# An antibody against the acidic face of ribosomal protein eL31

The surface this antibody covers is a patch of strands and loops rich in acidic side chains, with a few hydrophobic ones among them. It belongs to the archaeal large ribosomal subunit protein eL31, and it takes in the N-terminus, the strands toward the C-terminus and the loop that joins them. The structures and outcomes described here come from a prediction model, so real binding may differ.

Target sequence: MAEKEVEMTISLREIVYVSRKRRSSAAVSLLRGKVARFMKVPSENVWIDDSVNRFIWKRGIEKPPRKLRVKILKLEEDNSAEVLLPDQA

Starting antibody Fv: VH: EVQLQQSGAELVRAGSSVKMSCKASGYTFTRKSSNWVKQRPGQGLEWIGYINIDTGNIKYNEKFKGKTTLTVDKSSSTAYMQLRSLTSEDSAVYFCARRDLKDDGPIKYYWGQGTTLTVSS VL: DISMTQGTSSLSARLGDRVTISCRASQDISNFLNWYQQKPDGTVSLLIYYAKRLQSGVPSRFSGSGSGTDYSLTISTLEQEDIATYFCQQRYSLTRTFGGGTKLEIK

Folding the sequences together gives this model.
Amino acid sequence: MAEKEVEMTISLREIVYVSRKRRSSAAVSLLRGKVARFMKVPSENVWIDDSVNRFIWKRGIEKPPRKLRVKILKLEEDNSAEVLLPDQA
Amino acid sequence: EVQLQQSGAELVRAGSSVKMSCKASGYTFTRKSSNWVKQRPGQGLEWIGYINIDTGNIKYNEKFKGKTTLTVDKSSSTAYMQLRSLTSEDSAVYFCARRDLKDDGPIKYYWGQGTTLTVSS
Amino acid sequence: DISMTQGTSSLSARLGDRVTISCRASQDISNFLNWYQQKPDGTVSLLIYYAKRLQSGVPSRFSGSGSGTDYSLTISTLEQEDIATYFCQQRYSLTRTFGGGTKLEIK
Repeated sequence: MAEKEVEMTISLREIVYVSRKRRSSAAVSLLRGKVARFMKVPSENVWIDDSVNRFIWKRGIEKPPRKLRVKILKLEEDNSAEVLLPDQA
Repeated sequence: EVQLQQSGAELVRAGSSVKMSCKASGYTFTRKSSNWVKQRPGQGLEWIGYINIDTGNIKYNEKFKGKTTLTVDKSSSTAYMQLRSLTSEDSAVYFCARRDLKDDGPIKYYWGQGTTLTVSS
Repeated sequence: DISMTQGTSSLSARLGDRVTISCRASQDISNFLNWYQQKPDGTVSLLIYYAKRLQSGVPSRFSGSGSGTDYSLTISTLEQEDIATYFCQQRYSLTRTFGGGTKLEIK
């Protein structure tokens, strides 16, 4: 398949080991790293959609979610992944 | 604004070969695949294949595998497409297209302006 | 190969009309469908990817819908600059294929 779709829940629990003032930015970085590992793409080729970023930052810098359901679109030709919030039915 | 600059129009004789280029202007694309698309006059679009600028990995549409060769110059971020054994069926506009993956911006898709190839008998 | 059928090759509408262009795939393509606009000068741009996601910088009057084998592009309020040919493309299979195009003209 030229493009691949995966929906999964990703744990961000490790953010508790980061200072409160850095937790939301750390959550984005952690999400990127985990998606890169699961999808077997370089982390620099993982794109986090604005909707996901806004969701992580929704409660401010100190209170990102501890887990997050995402939809991931992998493009094989670029060895890249785009991370989206799941579609609603 | 980023644009893909394609080489100029070509008028060539049947039986010969031609090589056309696609280069990003304004700044360097990295880790991008250059896709190639054929459009015959008054007709639709056909996907030819892609080449990844970074890795050199290639995928061809089987219809074009014996007709085309895709190459890259990674240092200049330039993709090339060579067409061999030209016939009138090869007369078309050829587009390149690339996707820009920016860390802090939206994903954008760019198409070049097209290269017109006219094959004379 | 997955064939893509745009049932209308040419469509005329008035400024301000709601316009819908259809595209049908020969099999389920799981929303891996793009819409492209080719202006009369030959310029091509992406409008919509993944069936429904609007490309950055594209006016909100454009929208995509559908699933499975049946997809549509809608222009809510037709403007002069929307005169173009519209192509769908499936990206589900490794060999990407385009619909035949729908040329949109203003009455």

Numbering runs sequentially along each chain and follows no antibody convention. Antibody residues are marked heavy or light, and unmarked residues belong to the target. Each candidate is compared with the working design, the best one up to that point, which at first is the starting antibody.

## The heavy chain and the E77–D78 loop

With heavy N35F + R99K, the modelled interface deteriorates sharply. In the working design, heavy N35 hydrogen-bonds to E77, while heavy R99 lies against L75, forms a salt bridge with D78 and hydrogen-bonds to S80. The candidate has no reliable placement on the target, so its contacts cannot be read. Phenylalanine cannot supply the bond to E77, and lysine keeps arginine's charge but offers fewer hydrogen-bonding options. Either replacement could contribute.

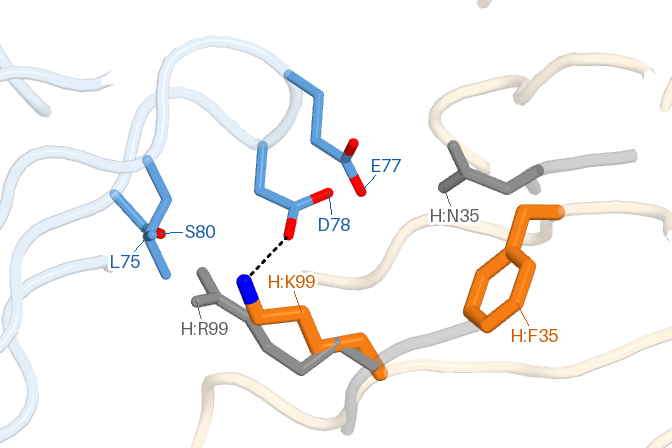
Heavy N35F + R99K near L75, E77, D78 and S80, with old side chains in gray, new ones in orange and target residues in blue. Here and below, any dashes link polar atoms that lie close in one sampled model; only those that persist from model to model count as bonds in the text.

Heavy R31L ranks about level with the working design. The CDR-H1 arginine rests against E44 and hydrogen-bonds to N45, whereas leucine makes no lasting contact. Elsewhere, heavy S33 shifts a hydrogen bond from the backbone of E77 to its side chain, and heavy P106 settles against W47. The arginine's contacts appear dispensable or easily offset, but with nothing gained overall, it stays.

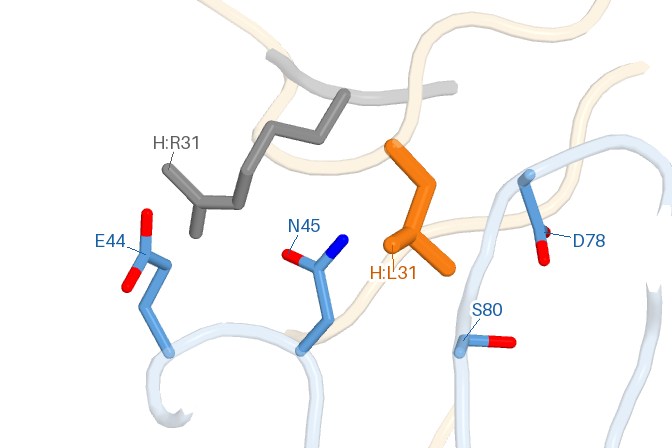
Heavy R31L with E44, N45, D78 and S80.

Heavy N35L underperforms in silico by a wide margin. The asparagine's hydrogen bond to E77 is no longer possible, and the model cannot settle on a docked arrangement. Leucine is close to asparagine in size, which suggests that the missing polar group matters more than bulk. Both hydrophobic residues tried here would leave the carboxylate short of a partner, and this position alone could account for the result of heavy N35F + R99K.

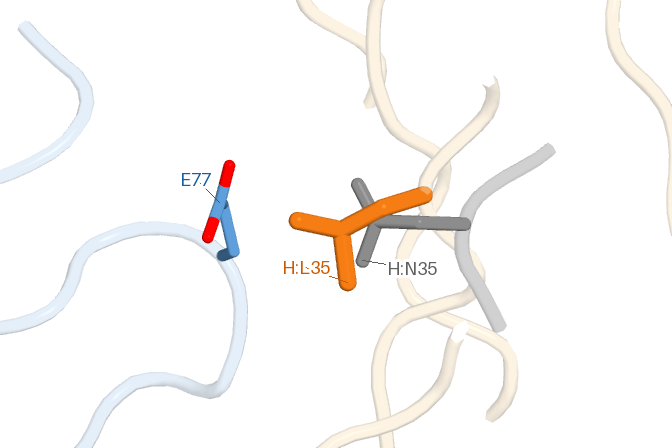
Heavy N35L beside E77.

The pair heavy K32D + D103L ranks lower. Both original residues make only glancing contact, heavy K32 with D78 and heavy D103 with E44 and W47, and the candidate's position on the target is uncertain. Turning a positive charge negative beside D78 could cause repulsion, but the effect of the leucine cannot be separated from it.

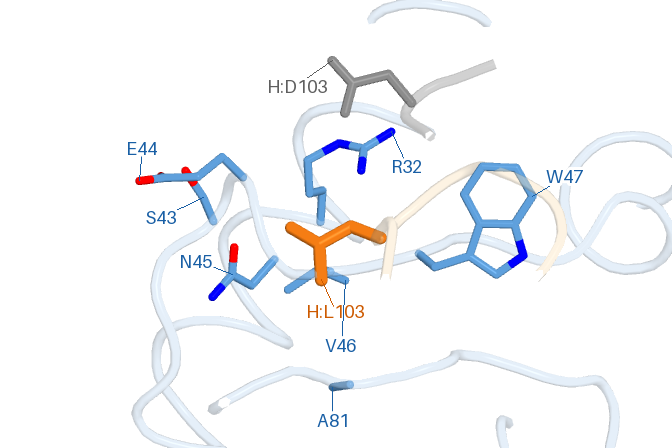
Heavy D103L, laid onto the earlier design's pose, near E44, N45, V46 and W47.

## The two CDR3 loops and their neighbors

Light S30N + R91H ranks far lower. Light S30 only grazes E5, but light R91 in CDR-L3 lies along E3 and forms salt bridges with E3 and E77. No dependable pose emerges for the candidate. Histidine is shorter than arginine and mostly neutral, so it is probably a poor substitute between these glutamates, although the new asparagine may also play a part.

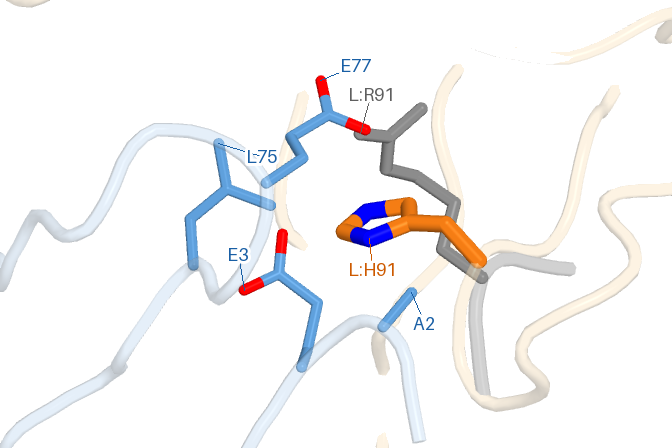
Light R91H with A2, E3, L75 and E77.

Heavy K102G leaves the modelled interface about as good as before. The CDR-H3 lysine merely brushes W47, and so does glycine. Removing a whole charged side chain has little effect, which suggests that a positive charge needs a nearby partner to be useful, even on an acidic target. The working design keeps its lysine.

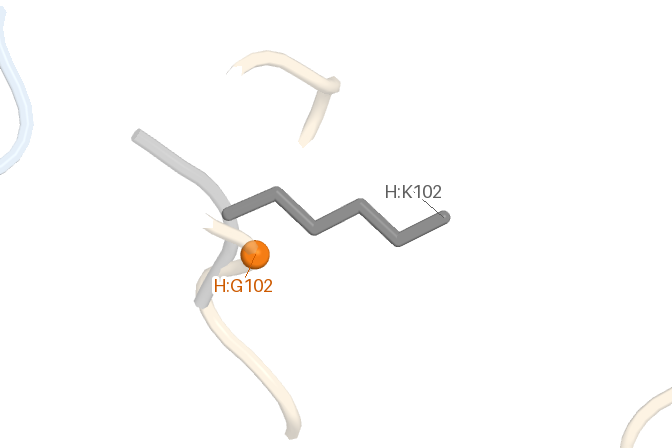
Heavy K102G, with no target residue close enough to be drawn.

After heavy N52S, the candidate underperforms in silico. This CDR-H2 asparagine hydrogen-bonds to the backbone of E77, and with serine the model no longer places the antibody with confidence. Serine can also form hydrogen bonds, but its shorter side chain may not reach the same spot. Polarity alone seems insufficient here.

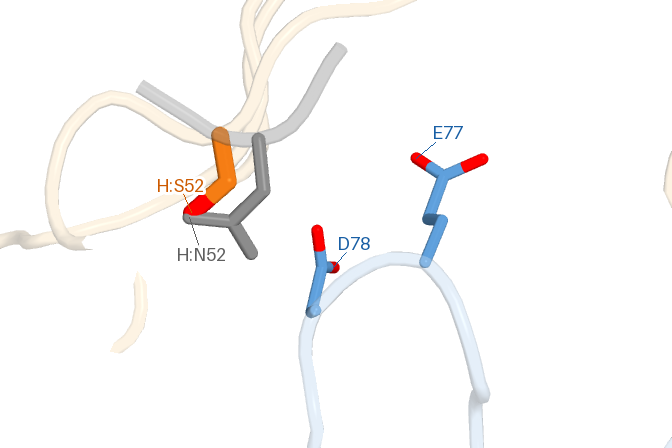
Heavy N52S next to E77 and D78.

With heavy I107F, the modelled interface improves. Isoleucine at this CDR-H3 position touches W47 and E82. Phenylalanine keeps E82 and gives up W47, reaching instead across E3, L73, K74 and L75. Heavy P106 now lies against W47 and S80, and heavy K32 gains a hydrogen bond to N45, while heavy R31 leaves E44.

The broad ring probably covers the exposed leucines, and the nonpolar parts of their neighbors, more fully than isoleucine can. This candidate becomes the working design.

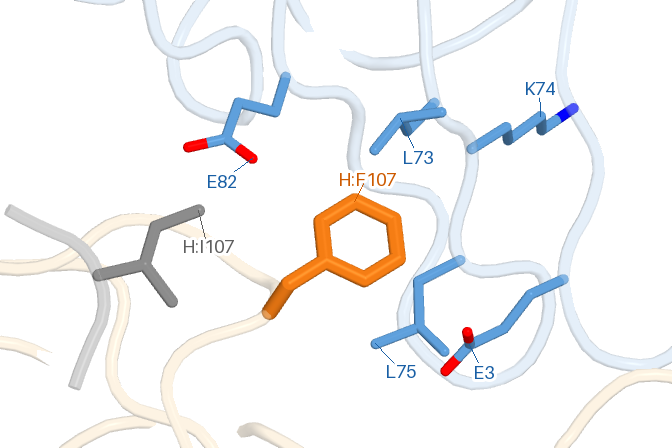
Heavy I107F with E3, L73, K74, L75 and E82, the old binder laid onto the new pose.

## The light chain across the strands

Light F32L + K52S underperforms heavily in silico. Light F32 in CDR-L1 lies along E3, K4 and E5 of the N-terminal strand, but leucine touches only E3. Heavy K32 also loses its bond to N45. Neither lysine nor serine at light position 52 makes steady contact, so reduced coverage of the strand is the likelier cause, though it is not tested alone.

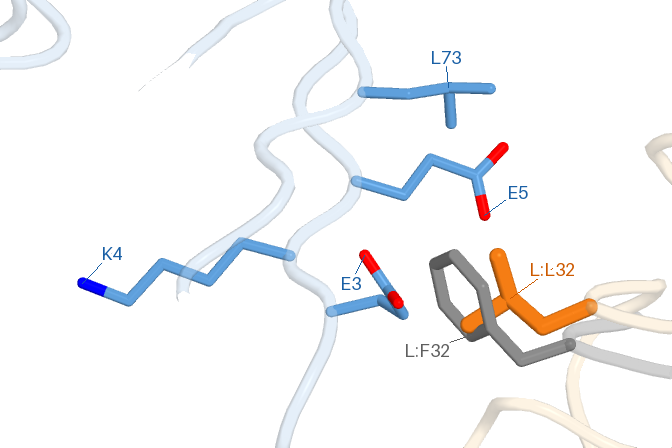
Light F32L with E3, K4, E5 and L73.

Combining light F32L + R91H makes the modelled interface deteriorate severely. Leucine leaves the N-terminal strand and only skims L73. Light R91 has a backbone hydrogen bond to E3 as well as its packing and salt bridges, and histidine reduces all this to a faint contact with E3.

On the heavy chain, heavy R99 picks up packing and a salt bridge with E77 and heavy L101 meets S80, but heavy K32 loses N45 and heavy P106 loses S80 and A81. Both replacements loosen the hold around E3, and the new contacts evidently do not compensate.

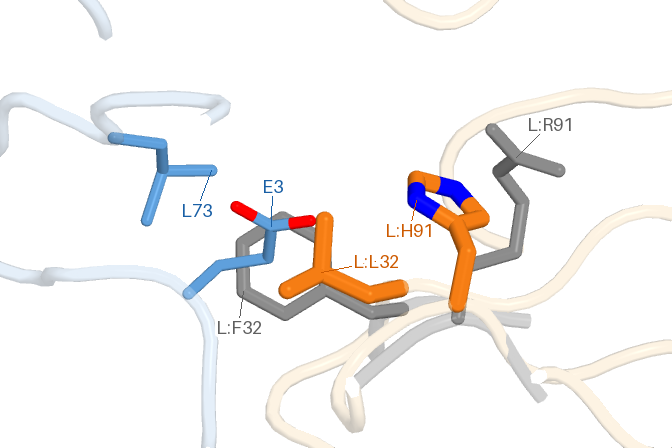
Light F32L + R91H with E3 and L73, the old binder laid onto the new pose.

The candidate carrying light F32W + Y49E ranks much lower. Tryptophan keeps the contact with E3, trades packing along K4 and E5 for L73 and L75, and hydrogen-bonds to E5. Light Y49, a framework residue, rests against E82 and hydrogen-bonds to it, while glutamate puts a negative charge beside that carboxylate.

New salt bridges join light R53 to E82 and light R96 to E3, and light Y50 reaches L84, but heavy P106 comes away from W47, S80 and A81. Charge repulsion is a plausible cause of the drop, though the larger ring may also disturb the fit.

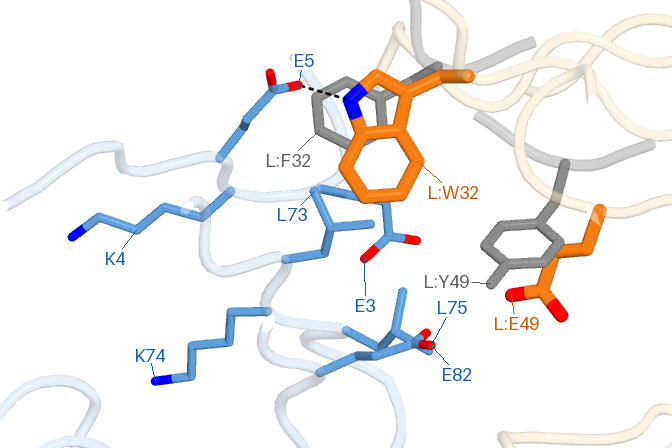
Light F32W + Y49E with E3, K4, E5, L73, L75 and E82.

Light R53K ranks lower than the working design. The CDR-L2 arginine forms a salt bridge with D49 and lies against L84. Lysine preserves the salt bridge but loses the leucine contact, and light Y50 stops packing against E5. Charge seems to be only part of the job, since arginine's long side chain and flat tip also offer a surface for packing.

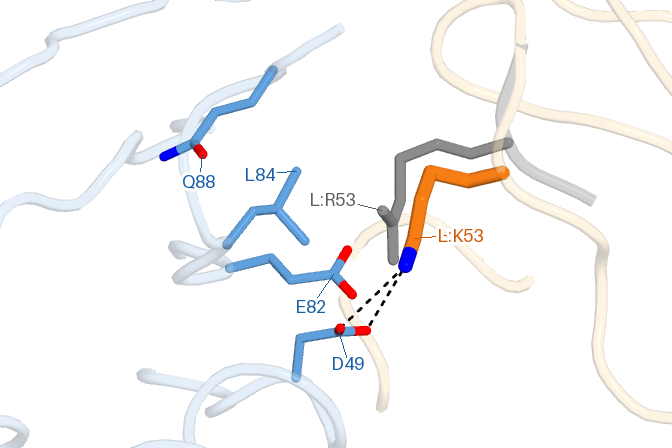
Light R53K with D49, E82, L84 and Q88.

Light K52R + Y92L outperforms the working design in silico. The lysine has no steady contact, and the arginine just reaches A89. In CDR-L3, leucine does what tyrosine does, resting against M1 and keeping a backbone-to-backbone hydrogen bond with A2. Light L94 gains contact with M1, while light Y50 loses its packing on E5 and light R91 its salt bridge with E77.

A smaller hydrophobic residue may let the loop fit more closely around the methionine. Still, the contacts do not clearly explain the gain, and neither replacement can take the credit alone. Both enter the working design.

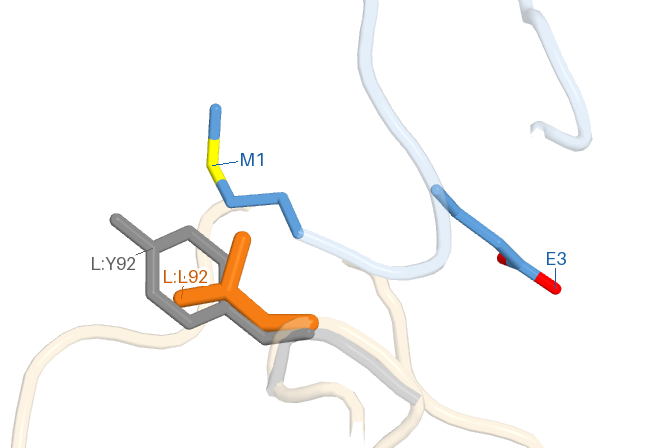
Light Y92L with M1 and E3.

## Around W47, D78 and D49

Heavy D103V makes no appreciable difference in silico. Aspartate and valine both sit at the fringe of W47, so a hydrophobic side chain finds little to cover, and the aspartate is retained. This tolerance hints that the charge reversal mattered more in heavy K32D + D103L, although that candidate had a different replacement here and a different background.

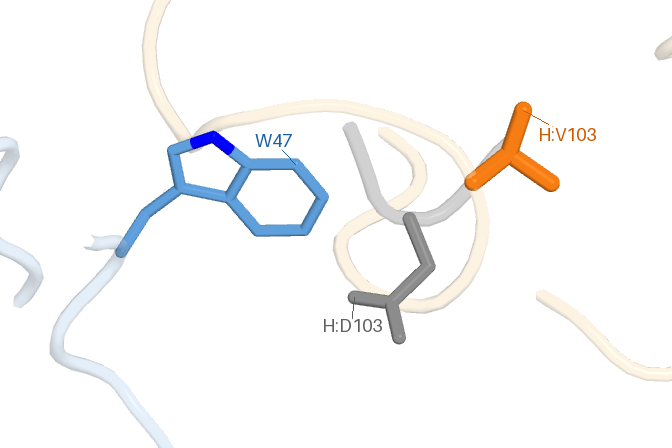
Heavy D103V near W47.

The modelled interface deteriorates with heavy S33N. Serine lies against E77, hydrogen-bonds to both E77 and D78, and bonds to D78 through its backbone as well. Asparagine keeps the E77 contacts but loses D78. Heavy N35 also loses its bond to E77, and heavy N52 its bonds to the E77 backbone and D78. The larger side chain probably crowds a closely fitted network, displacing its neighbors' bonds along with its own.

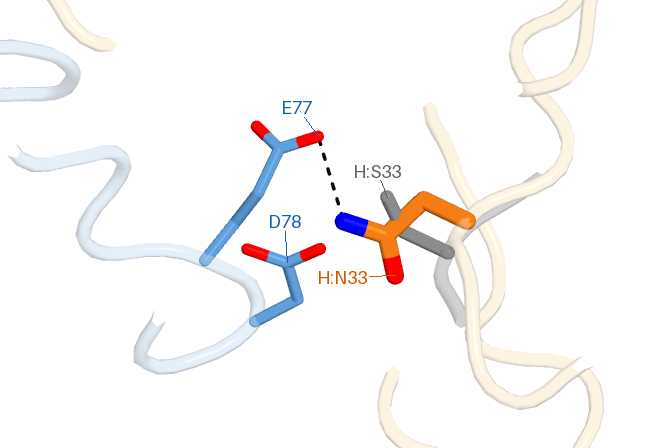
Heavy S33N with E77 and D78.

For light R53N, the ranking is far lower. Asparagine, short and neutral, loses arginine's salt bridge with D49 and retains only a faint contact with L84. Farther away, heavy S33 loses its bond to E77 and light R91 its backbone bond to E3. Lysine at this position keeps the charge and suffers less, which suggests that both charge and packing contribute.

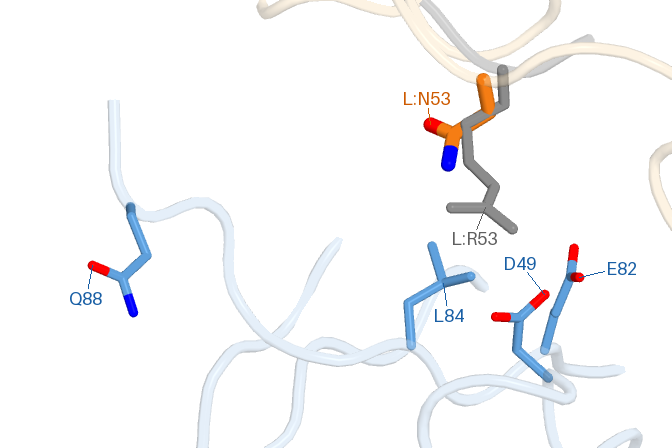
Light R53N with D49, E82, L84 and Q88.

## The complete interface

The best design overall carries heavy I107F and light K52R + Y92L. It far outperforms the starting antibody in silico, and its interface is predicted with confidence.

Final antibody Fv: VH: EVQLQQSGAELVRAGSSVKMSCKASGYTFTRKSSNWVKQRPGQGLEWIGYINIDTGNIKYNEKFKGKTTLTVDKSSSTAYMQLRSLTSEDSAVYFCARRDLKDDGPFKYYWGQGTTLTVSS VL: DISMTQGTSSLSARLGDRVTISCRASQDISNFLNWYQQKPDGTVSLLIYYARRLQSGVPSRFSGSGSGTDYSLTISTLEQEDIATYFCQQRLSLTRTFGGGTKLEIK

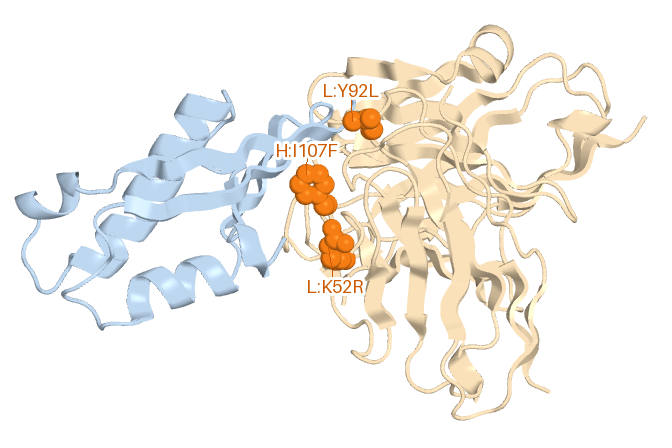
The whole final complex, with the target in pale blue, the antibody in pale orange and side chains that differ from the start as orange spheres.

Around E77 and D78, the predictions favor polar side chains of the right length: small heavy S33, and the amides of heavy N35 and N52. Heavy Y50 packs against E77, and light R96 supplies a salt bridge to it.

On the strands, they favor an aromatic ring at heavy F107 over L73 and L75, with heavy P106 beside it against W47. Light R53 is preferred for pairing with D49 while also covering L84. Light F32 along the N-terminal strand, light R91 at E3 and light Y49 at E82 look worth keeping, although each is only ever replaced alongside another residue. At the N-terminus, light L92 and L94 give M1 hydrophobic company, and light R52 accompanies them in the best design without a proven role of its own.

Heavy positions 31, 102 and 103 tolerate the single replacements tried but gain nothing from them. The predictions argue against hydrophobic residues at heavy position 35, extra bulk at heavy 33, and shorter side chains at heavy 52 or light 53. More tentatively, they also disfavor new negative charges beside D78 or E82.